Mutating a helical minibinder against a TfoX N-terminal domain

The target is a TfoX N-terminal domain-containing protein from the Patescibacteria group.

Target sequence: MRDKGFYEYVIHDLLGGMPGITSRPMFSGWGIYKDGIIFAIIADGELYFKADEENQKYFERLSSTPFSYTMKNGKVSTLSYRILPEEAREDKRELEQWIARSVGASIRAKKRRKK

Starting design: SEEVLREKLEILEKYSKIIEEFFSFSKEFRKKMKAFEKEANSLSSKEERERYLDAHSNEIDNLKKDYAEREKKFGPYLDEYIDLWDQLQ

Modelled complex:
Amino acid sequence: MRDKGFYEYVIHDLLGGMPGITSRPMFSGWGIYKDGIIFAIIADGELYFKADEENQKYFERLSSTPFSYTMKNGKVSTLSYRILPEEAREDKRELEQWIARSVGASIRAKKRRKK
Amino acid sequence: SEEVLREKLEILEKYSKIIEEFFSFSKEFRKKMKAFEKEANSLSSKEERERYLDAHSNEIDNLKKDYAEREKKFGPYLDEYIDLWDQLQ
Repeated sequence: MRDKGFYEYVIHDLLGGMPGITSRPMFSGWGIYKDGIIFAIIADGELYFKADEENQKYFERLSSTPFSYTMKNGKVSTLSYRILPEEAREDKRELEQWIARSVGASIRAKKRRKK
Repeated sequence: SEEVLREKLEILEKYSKIIEEFFSFSKEFRKKMKAFEKEANSLSSKEERERYLDAHSNEIDNLKKDYAEREKKFGPYLDEYIDLWDQLQ
């Protein structure tokens, strides 16, 4: 079941005022796009941003705690969407950087699938 | 053709169930990790927290291992779903 309350927060409060943001329903959640390029999804009340080898280091700032999921050195997570850290939600300029990095990850992934 | 479209829609429906199941599992995994963290942080000394981590280290490692295995299997389904969904829009 889609969580409309969290979706409204993301679209209107978190991303409100940013140009080029659109969304579409996907499975039981949403896909979120910047200028037609998917960079995030909402699933089960959580916000995930596109990740790849170029930007995964920004997700890993909590990787040293015993209670966080961590990637081992030399082993890359296969999940291409990862939860956006709460710190990224507190500063609009920082959030814009996160969006740009995830858009870049999406573009790179598309190029690899096209060969 | 209509047959190709129908096949794509069937794949999307199948993958959507797999995707929803993984995100539900992922939410439960994070709840368990947060519960461990909260309990450890409620202890007043460094030695108590270290003993707590020692006592639960196998369970925590097994949960992380299970999560990593499921995440590896799941990743391609999400990427393929998004690709296919975008083609139909």

The 89-residue binder lays two helices across the target. On the first, Phe23 sits against target Phe27, Ile41, Ala43 and Tyr48. Both helices gather around target Phe67, and the end of the second reaches target Arg24 and Met26. All structures and effects on binding here are computed, not measured, and rest on how a prediction rates the interface.

Mutations always name binder residues, and each mutant is compared with its parent, the best design so far.

1. D79Q and W85F alter the second helix, where Asp79 bonds to target Lys50 and Ser80, and Trp85 meets target Pro25 and Met26. The pair makes predicted binding about the same. Gln79 trades a salt bridge for a hydrogen bond and Phe85 still covers Met26, so both may be adequate substitutes. The parent stays.

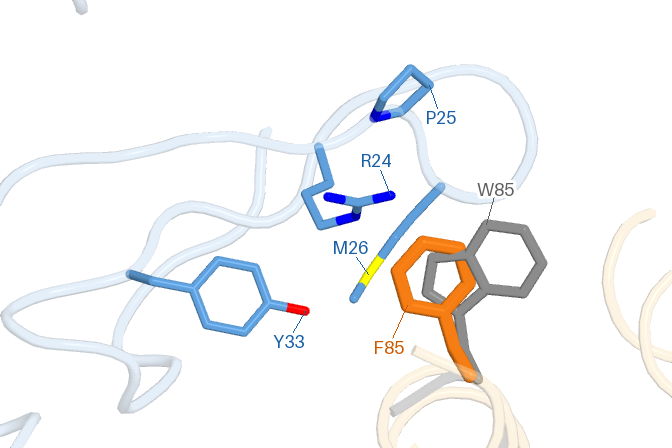
W85F beside target Arg24, Pro25 and Met26, with the old side chain gray, the new one orange and target residues blue. The close-ups each come from a single predicted structure, whose polar contacts are dashed; the text counts only contacts that most of the models share.

2. Y67M, D79E and W85D change Tyr67, which rests on target Tyr69, along with the same Asp79 and Trp85. The way I see it, this is a predicted gain for binding. Met67 keeps the Tyr69 contact, Glu79 forms salt bridges with target Lys50 and Arg113, and Asp85 forms one with target Arg24. Acids plausibly suit these basic residues, though no single mutation can take the credit. This mutant becomes the parent.

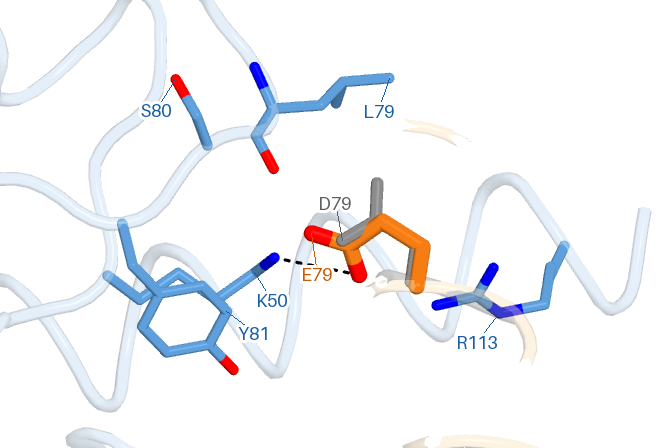
D79E with target Lys50, Ser80 and Arg113.

3. F29Y and D85P replace Phe29, against target Tyr69, and Asp85, paired with target Arg24. Carrying both, the modelled complex appears far less stable than the parent's. Neither new residue holds a contact, and the binder shifts, losing some of its grip on target Phe67. Proline removes the charge and may distort the helix.

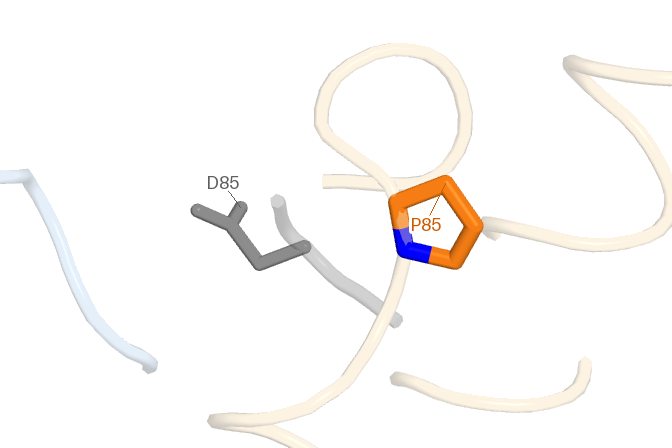
D85P, with the old binder laid onto the new pose and no target residue near enough to draw.

4. S26W, L53M and E71Y replace residues that respectively graze target Tyr48, cover Pro66 and Phe67, and hydrogen-bond to Tyr69. Predicted binding by this mutant trails the parent's. Trp26 bonds to target Tyr48 and Tyr71 to the target's Thr78 backbone, but Met53 disengages and binder Phe36 and Glu37 leave Phe67. The binder moves, perhaps to accommodate the bulky rings.

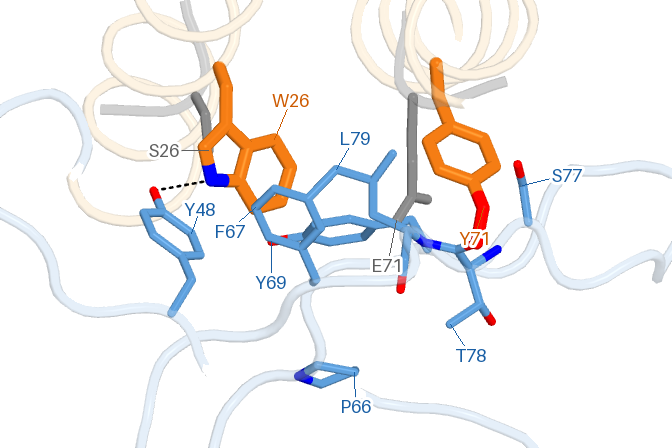
E71Y and S26W among target Tyr48, Phe67, Tyr69 and Thr78.

5. F74V and G75E change two second-helix residues with no lasting target contact. The resulting complex is predicted to be tighter than the parent's. Val74 only brushes target Leu79, whereas Glu75 lies against Leu79 and hydrogen-bonds to the backbone and side chain of target Ser80. Filling this vacant spot probably helps, and replacing glycine may steady the helix, although neither mutation is tested alone. Both carry forward into the new parent.

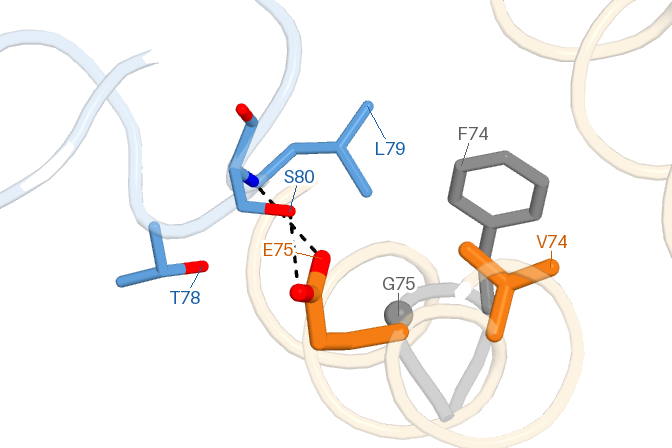
G75E and F74V beside target Thr78, Leu79 and Ser80.

6. S24T and E71S alter Ser24, whose backbone bonds to target Asp44, and Glu71, which hydrogen-bonds to target Tyr69, Ser77 and Thr78. The computed outcome for engagement is essentially no change. Ser71 loses those bonds but touches Thr78 and Leu79 on the target, while Thr24 skims Asp44. Glu71's network therefore seems dispensable here. The parent stays.

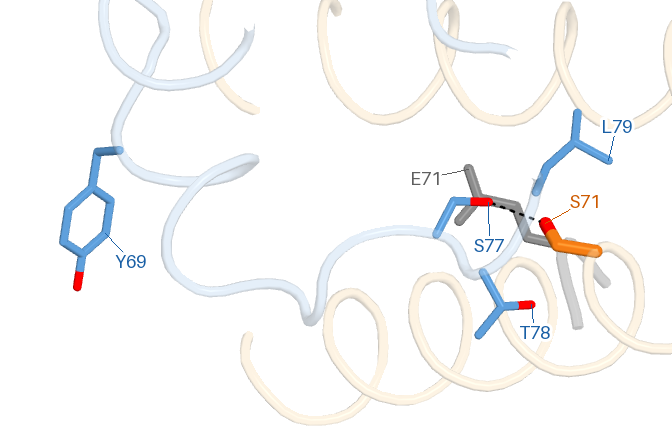
E71S with target Tyr69, Ser77, Thr78 and Leu79.

7. F29W, I82W and D86V come next. Phe29 touches target Tyr69, Ile82 nestles among target Met26, Ile38 and Tyr81, and Asp86 bonds to target Arg24, Lys110 and Tyr33. Together they make predicted binding much weaker. Both tryptophans keep contact, but Val86 holds nothing, and binder Leu78 leaves target Phe27 and Ile41. Lost salt bridges and crowding by Trp82 are both plausible causes.

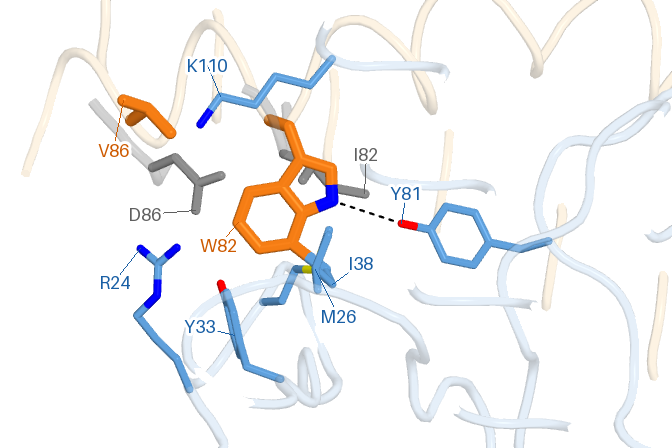
I82W and D86V near target Arg24, Met26, Tyr33 and Lys110.

8. E20A, F23M and E37Y alter the first helix. Glu20 meets target Phe27 and Ser28, Phe23 covers target Ile41, Ala43 and Tyr48, and Glu37 flanks target Phe67. I read the prediction as a loss for binding. Ala20 scarcely reaches Ser28, Met23 misses Ile41, and Tyr37 moves to target Pro66 as packing around Phe67 thins. These losses may add up.

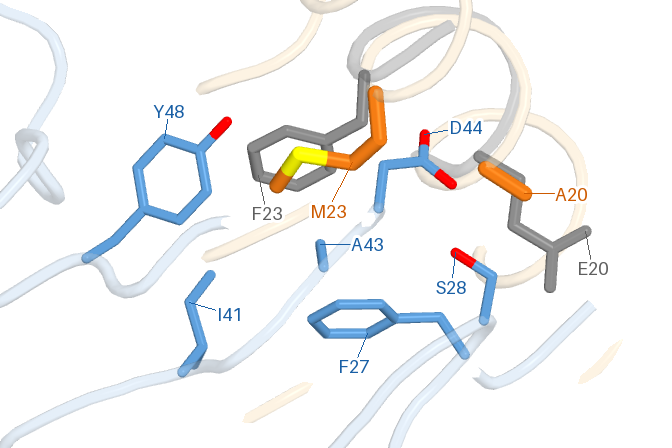
F23M and E20A with target Phe27, Ser28, Ile41 and Tyr48.

9. F23H, S24L and L53H change the same Phe23, its neighbor by target Asp44, and the leucine on target Pro66 and Phe67. With these, the modelled complex appears much less stable than the parent's. His53 retains its partners, Leu24 loses Asp44, and His23 bonds to target Tyr48 but gives up Ile41. A polar ring probably suits this greasy patch poorly.

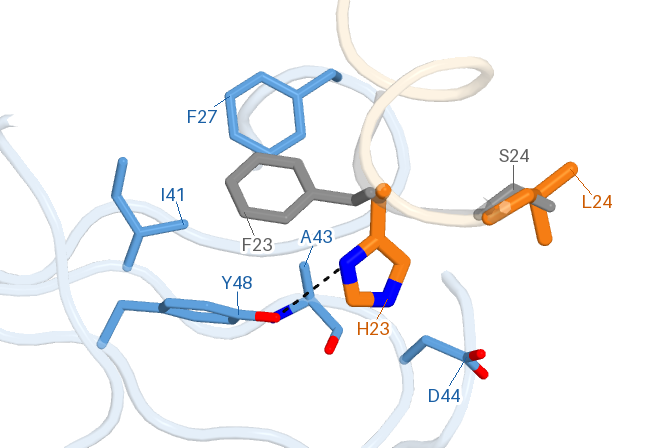
F23H and S24L beside target Ile41, Asp44 and Tyr48.

10. R30K and E75I replace Arg30, which contacts target Glu46, Tyr48 and Ile83, and Glu75, bonded to target Ser80. This mutant's expected binding falls short of the parent's. Lys30 keeps only the Tyr48 bond, and Ile75 touches target Thr78 and Ser80 without hydrogen bonding. Losing arginine's broad surface or glutamate's oxygens could explain the drop.

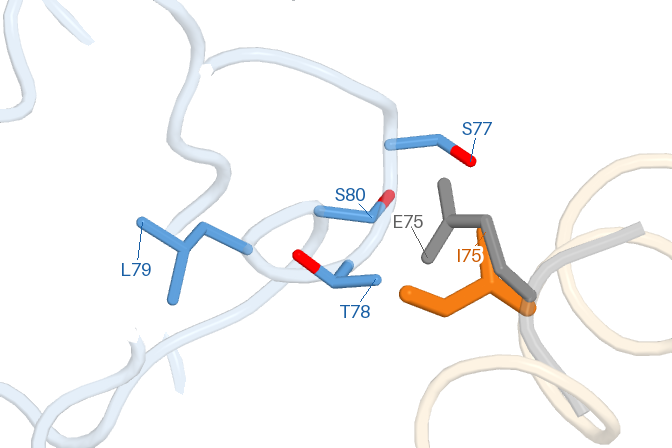
E75I with target Thr78, Leu79 and Ser80.

11. F23N, E37D and E71T shorten the residues touching target Ile41, Phe67 and Tyr69, respectively. The complex is predicted to be far looser than the parent's. The binder cannot be placed reliably, so no new contacts can be read. Since position 71 tolerates serine in mutant 6, I suspect the polar Asn23 most.

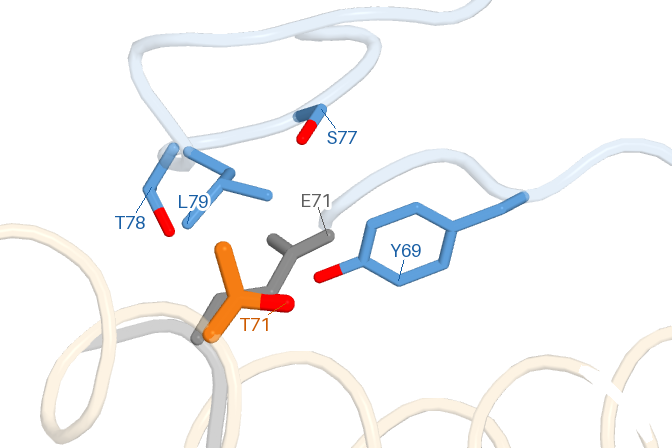
E71T, with the mutant laid onto the earlier design's pose, near target Tyr69, Ser77 and Leu79.

12. F23A and A68H replace the ring on target Ile41, Ala43 and Tyr48 and an alanine whose backbone bonds to target Tyr69. The predicted outcome for engagement is a loss. His68 preserves the backbone bond, while Ala23 reaches only Ala43, which points to the missing ring as the likelier cause.

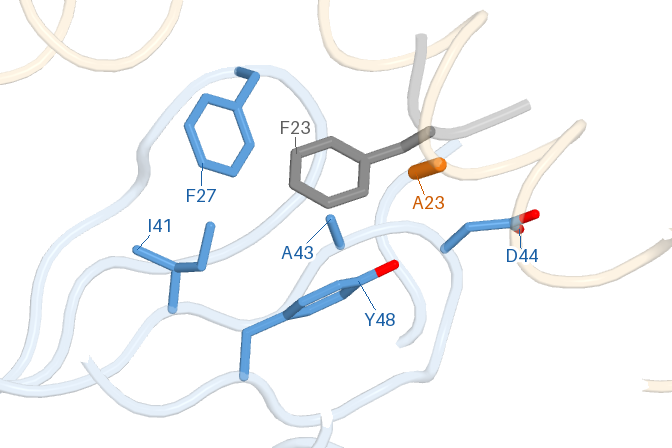
F23A facing target Ile41, Ala43 and Tyr48.

13. E71K and L78H alter Glu71, bonded to target Tyr69, Ser77 and Thr78, and Leu78, tucked against target Phe27, Ile41 and Tyr81. The pair makes computed binding far weaker. Lys71 loses the hydrogen bonds, and His78 exchanges Ile41 for target Leu79. Because Ser71 sheds the same bonds without evident cost, the likelier culprits are charge reversal at 71 or polarity at 78.

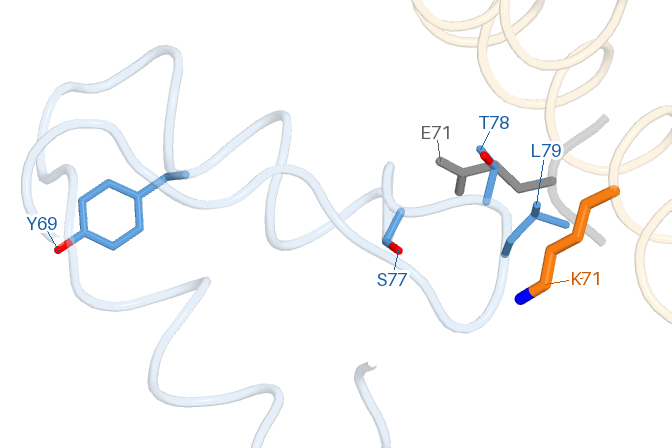
E71K beside target Tyr69, Ser77, Thr78 and Leu79.

14. E20V and K27T change Glu20, on target Phe27 and Ser28, and Lys27, against target Asp44. As I see it, the prediction is a non-event for binding. Val20 still touches Ser28, though without the backbone bond, and Thr27 hydrogen-bonds to Asp44. Small gains and losses may cancel, and the parent stays.

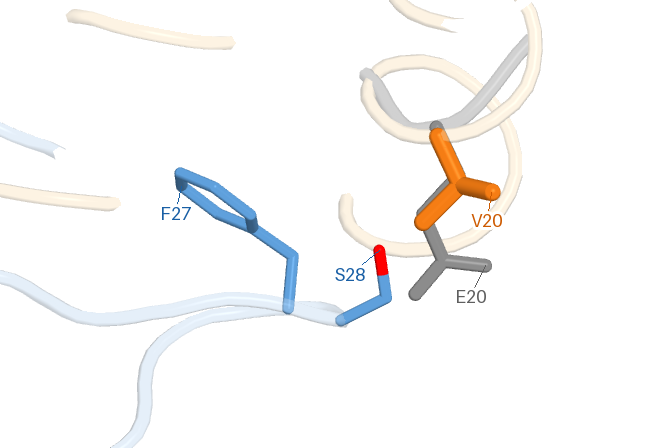
E20V next to target Phe27 and Ser28.

15. F23V, K27Y and F36V replace residues lying on the target's Ile41 patch, Asp44 and Phe67, respectively. Carrying them, the modelled complex appears less stable than the parent's. Val23 misses target Ile41 and Tyr48, and Tyr27 hardly meets Asp44. Val36 keeps Phe67, but binder Ala40 loses it. Valine may be too small to stand in for one or both rings.

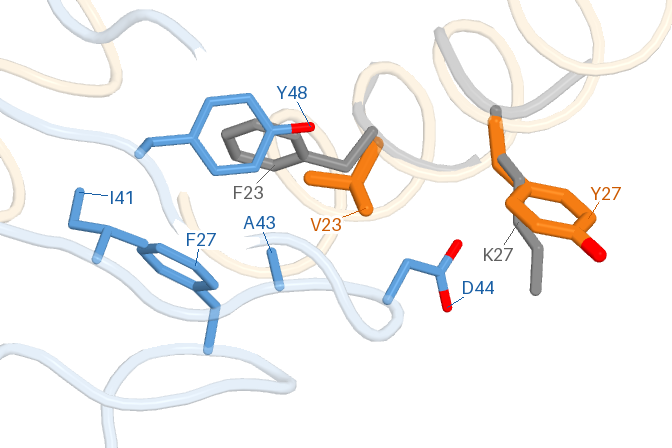
F23V and K27Y with target Ile41, Ala43, Asp44 and Tyr48.

16. A40I and E79A alter Ala40, on target Phe67, and Glu79, which in this parent only grazes target Arg113. Predicted binding by this mutant resembles the parent's. Ile40 keeps Phe67 while binder Ile60 loses it, and Ala79 still skims Arg113. The charge at 79 apparently matters little here. Neither mutation is kept.

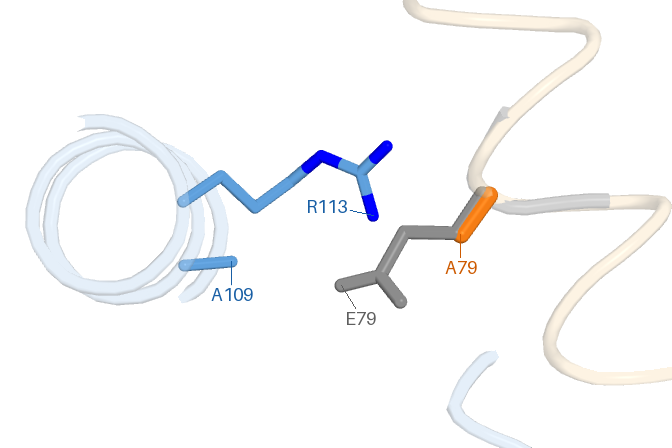
E79A near target Ala109 and Arg113.

The best design overall is mutant 5, carrying Y67M, F74V, G75E, D79E and W85D. It is predicted to bind far better than the start, with a confidently modelled interface.

Final design: SEEVLREKLEILEKYSKIIEEFFSFSKEFRKKMKAFEKEANSLSSKEERERYLDAHSNEIDNLKKDMAEREKKVEPYLEEYIDLDDQLQ

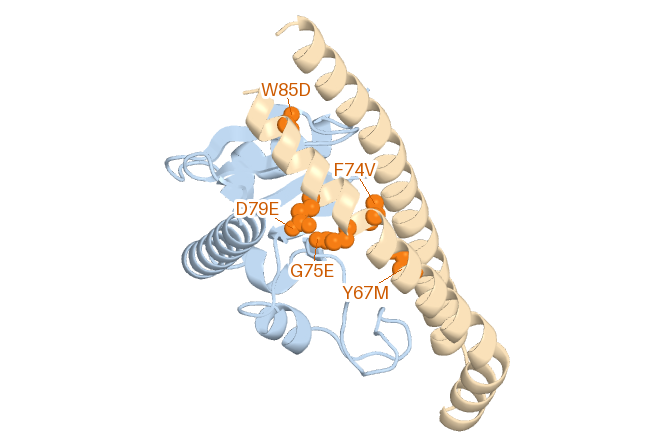
The whole final complex, with the target pale blue, the binder pale orange and side chains that differ from the start as orange spheres.

The predictions favor a hydrophobic center: binder Phe23 on target Ile41, Ala43 and Tyr48, with aliphatic Leu78 and Ile82 nearby. Every mutant replacing Phe23 fares worse, though always alongside other mutations. They also favor keeping target Phe67 enclosed by binder Met33, Phe36, Glu37, Ala40, Leu53 and Ile60.

Around that center, the favored binder has Glu75 hydrogen-bonding to target Ser80, Asp85 and Asp86 facing target Arg24, and Arg30 beside target Tyr48. Binder positions 20, 27, 40 and 79 accept some variation. As far as combined mutations can show, avoid small or polar residues at 23, polarity at 78, positive charge at 71, proline at 85, loss of the acid at 86, and large rings that crowd an already fitted surface.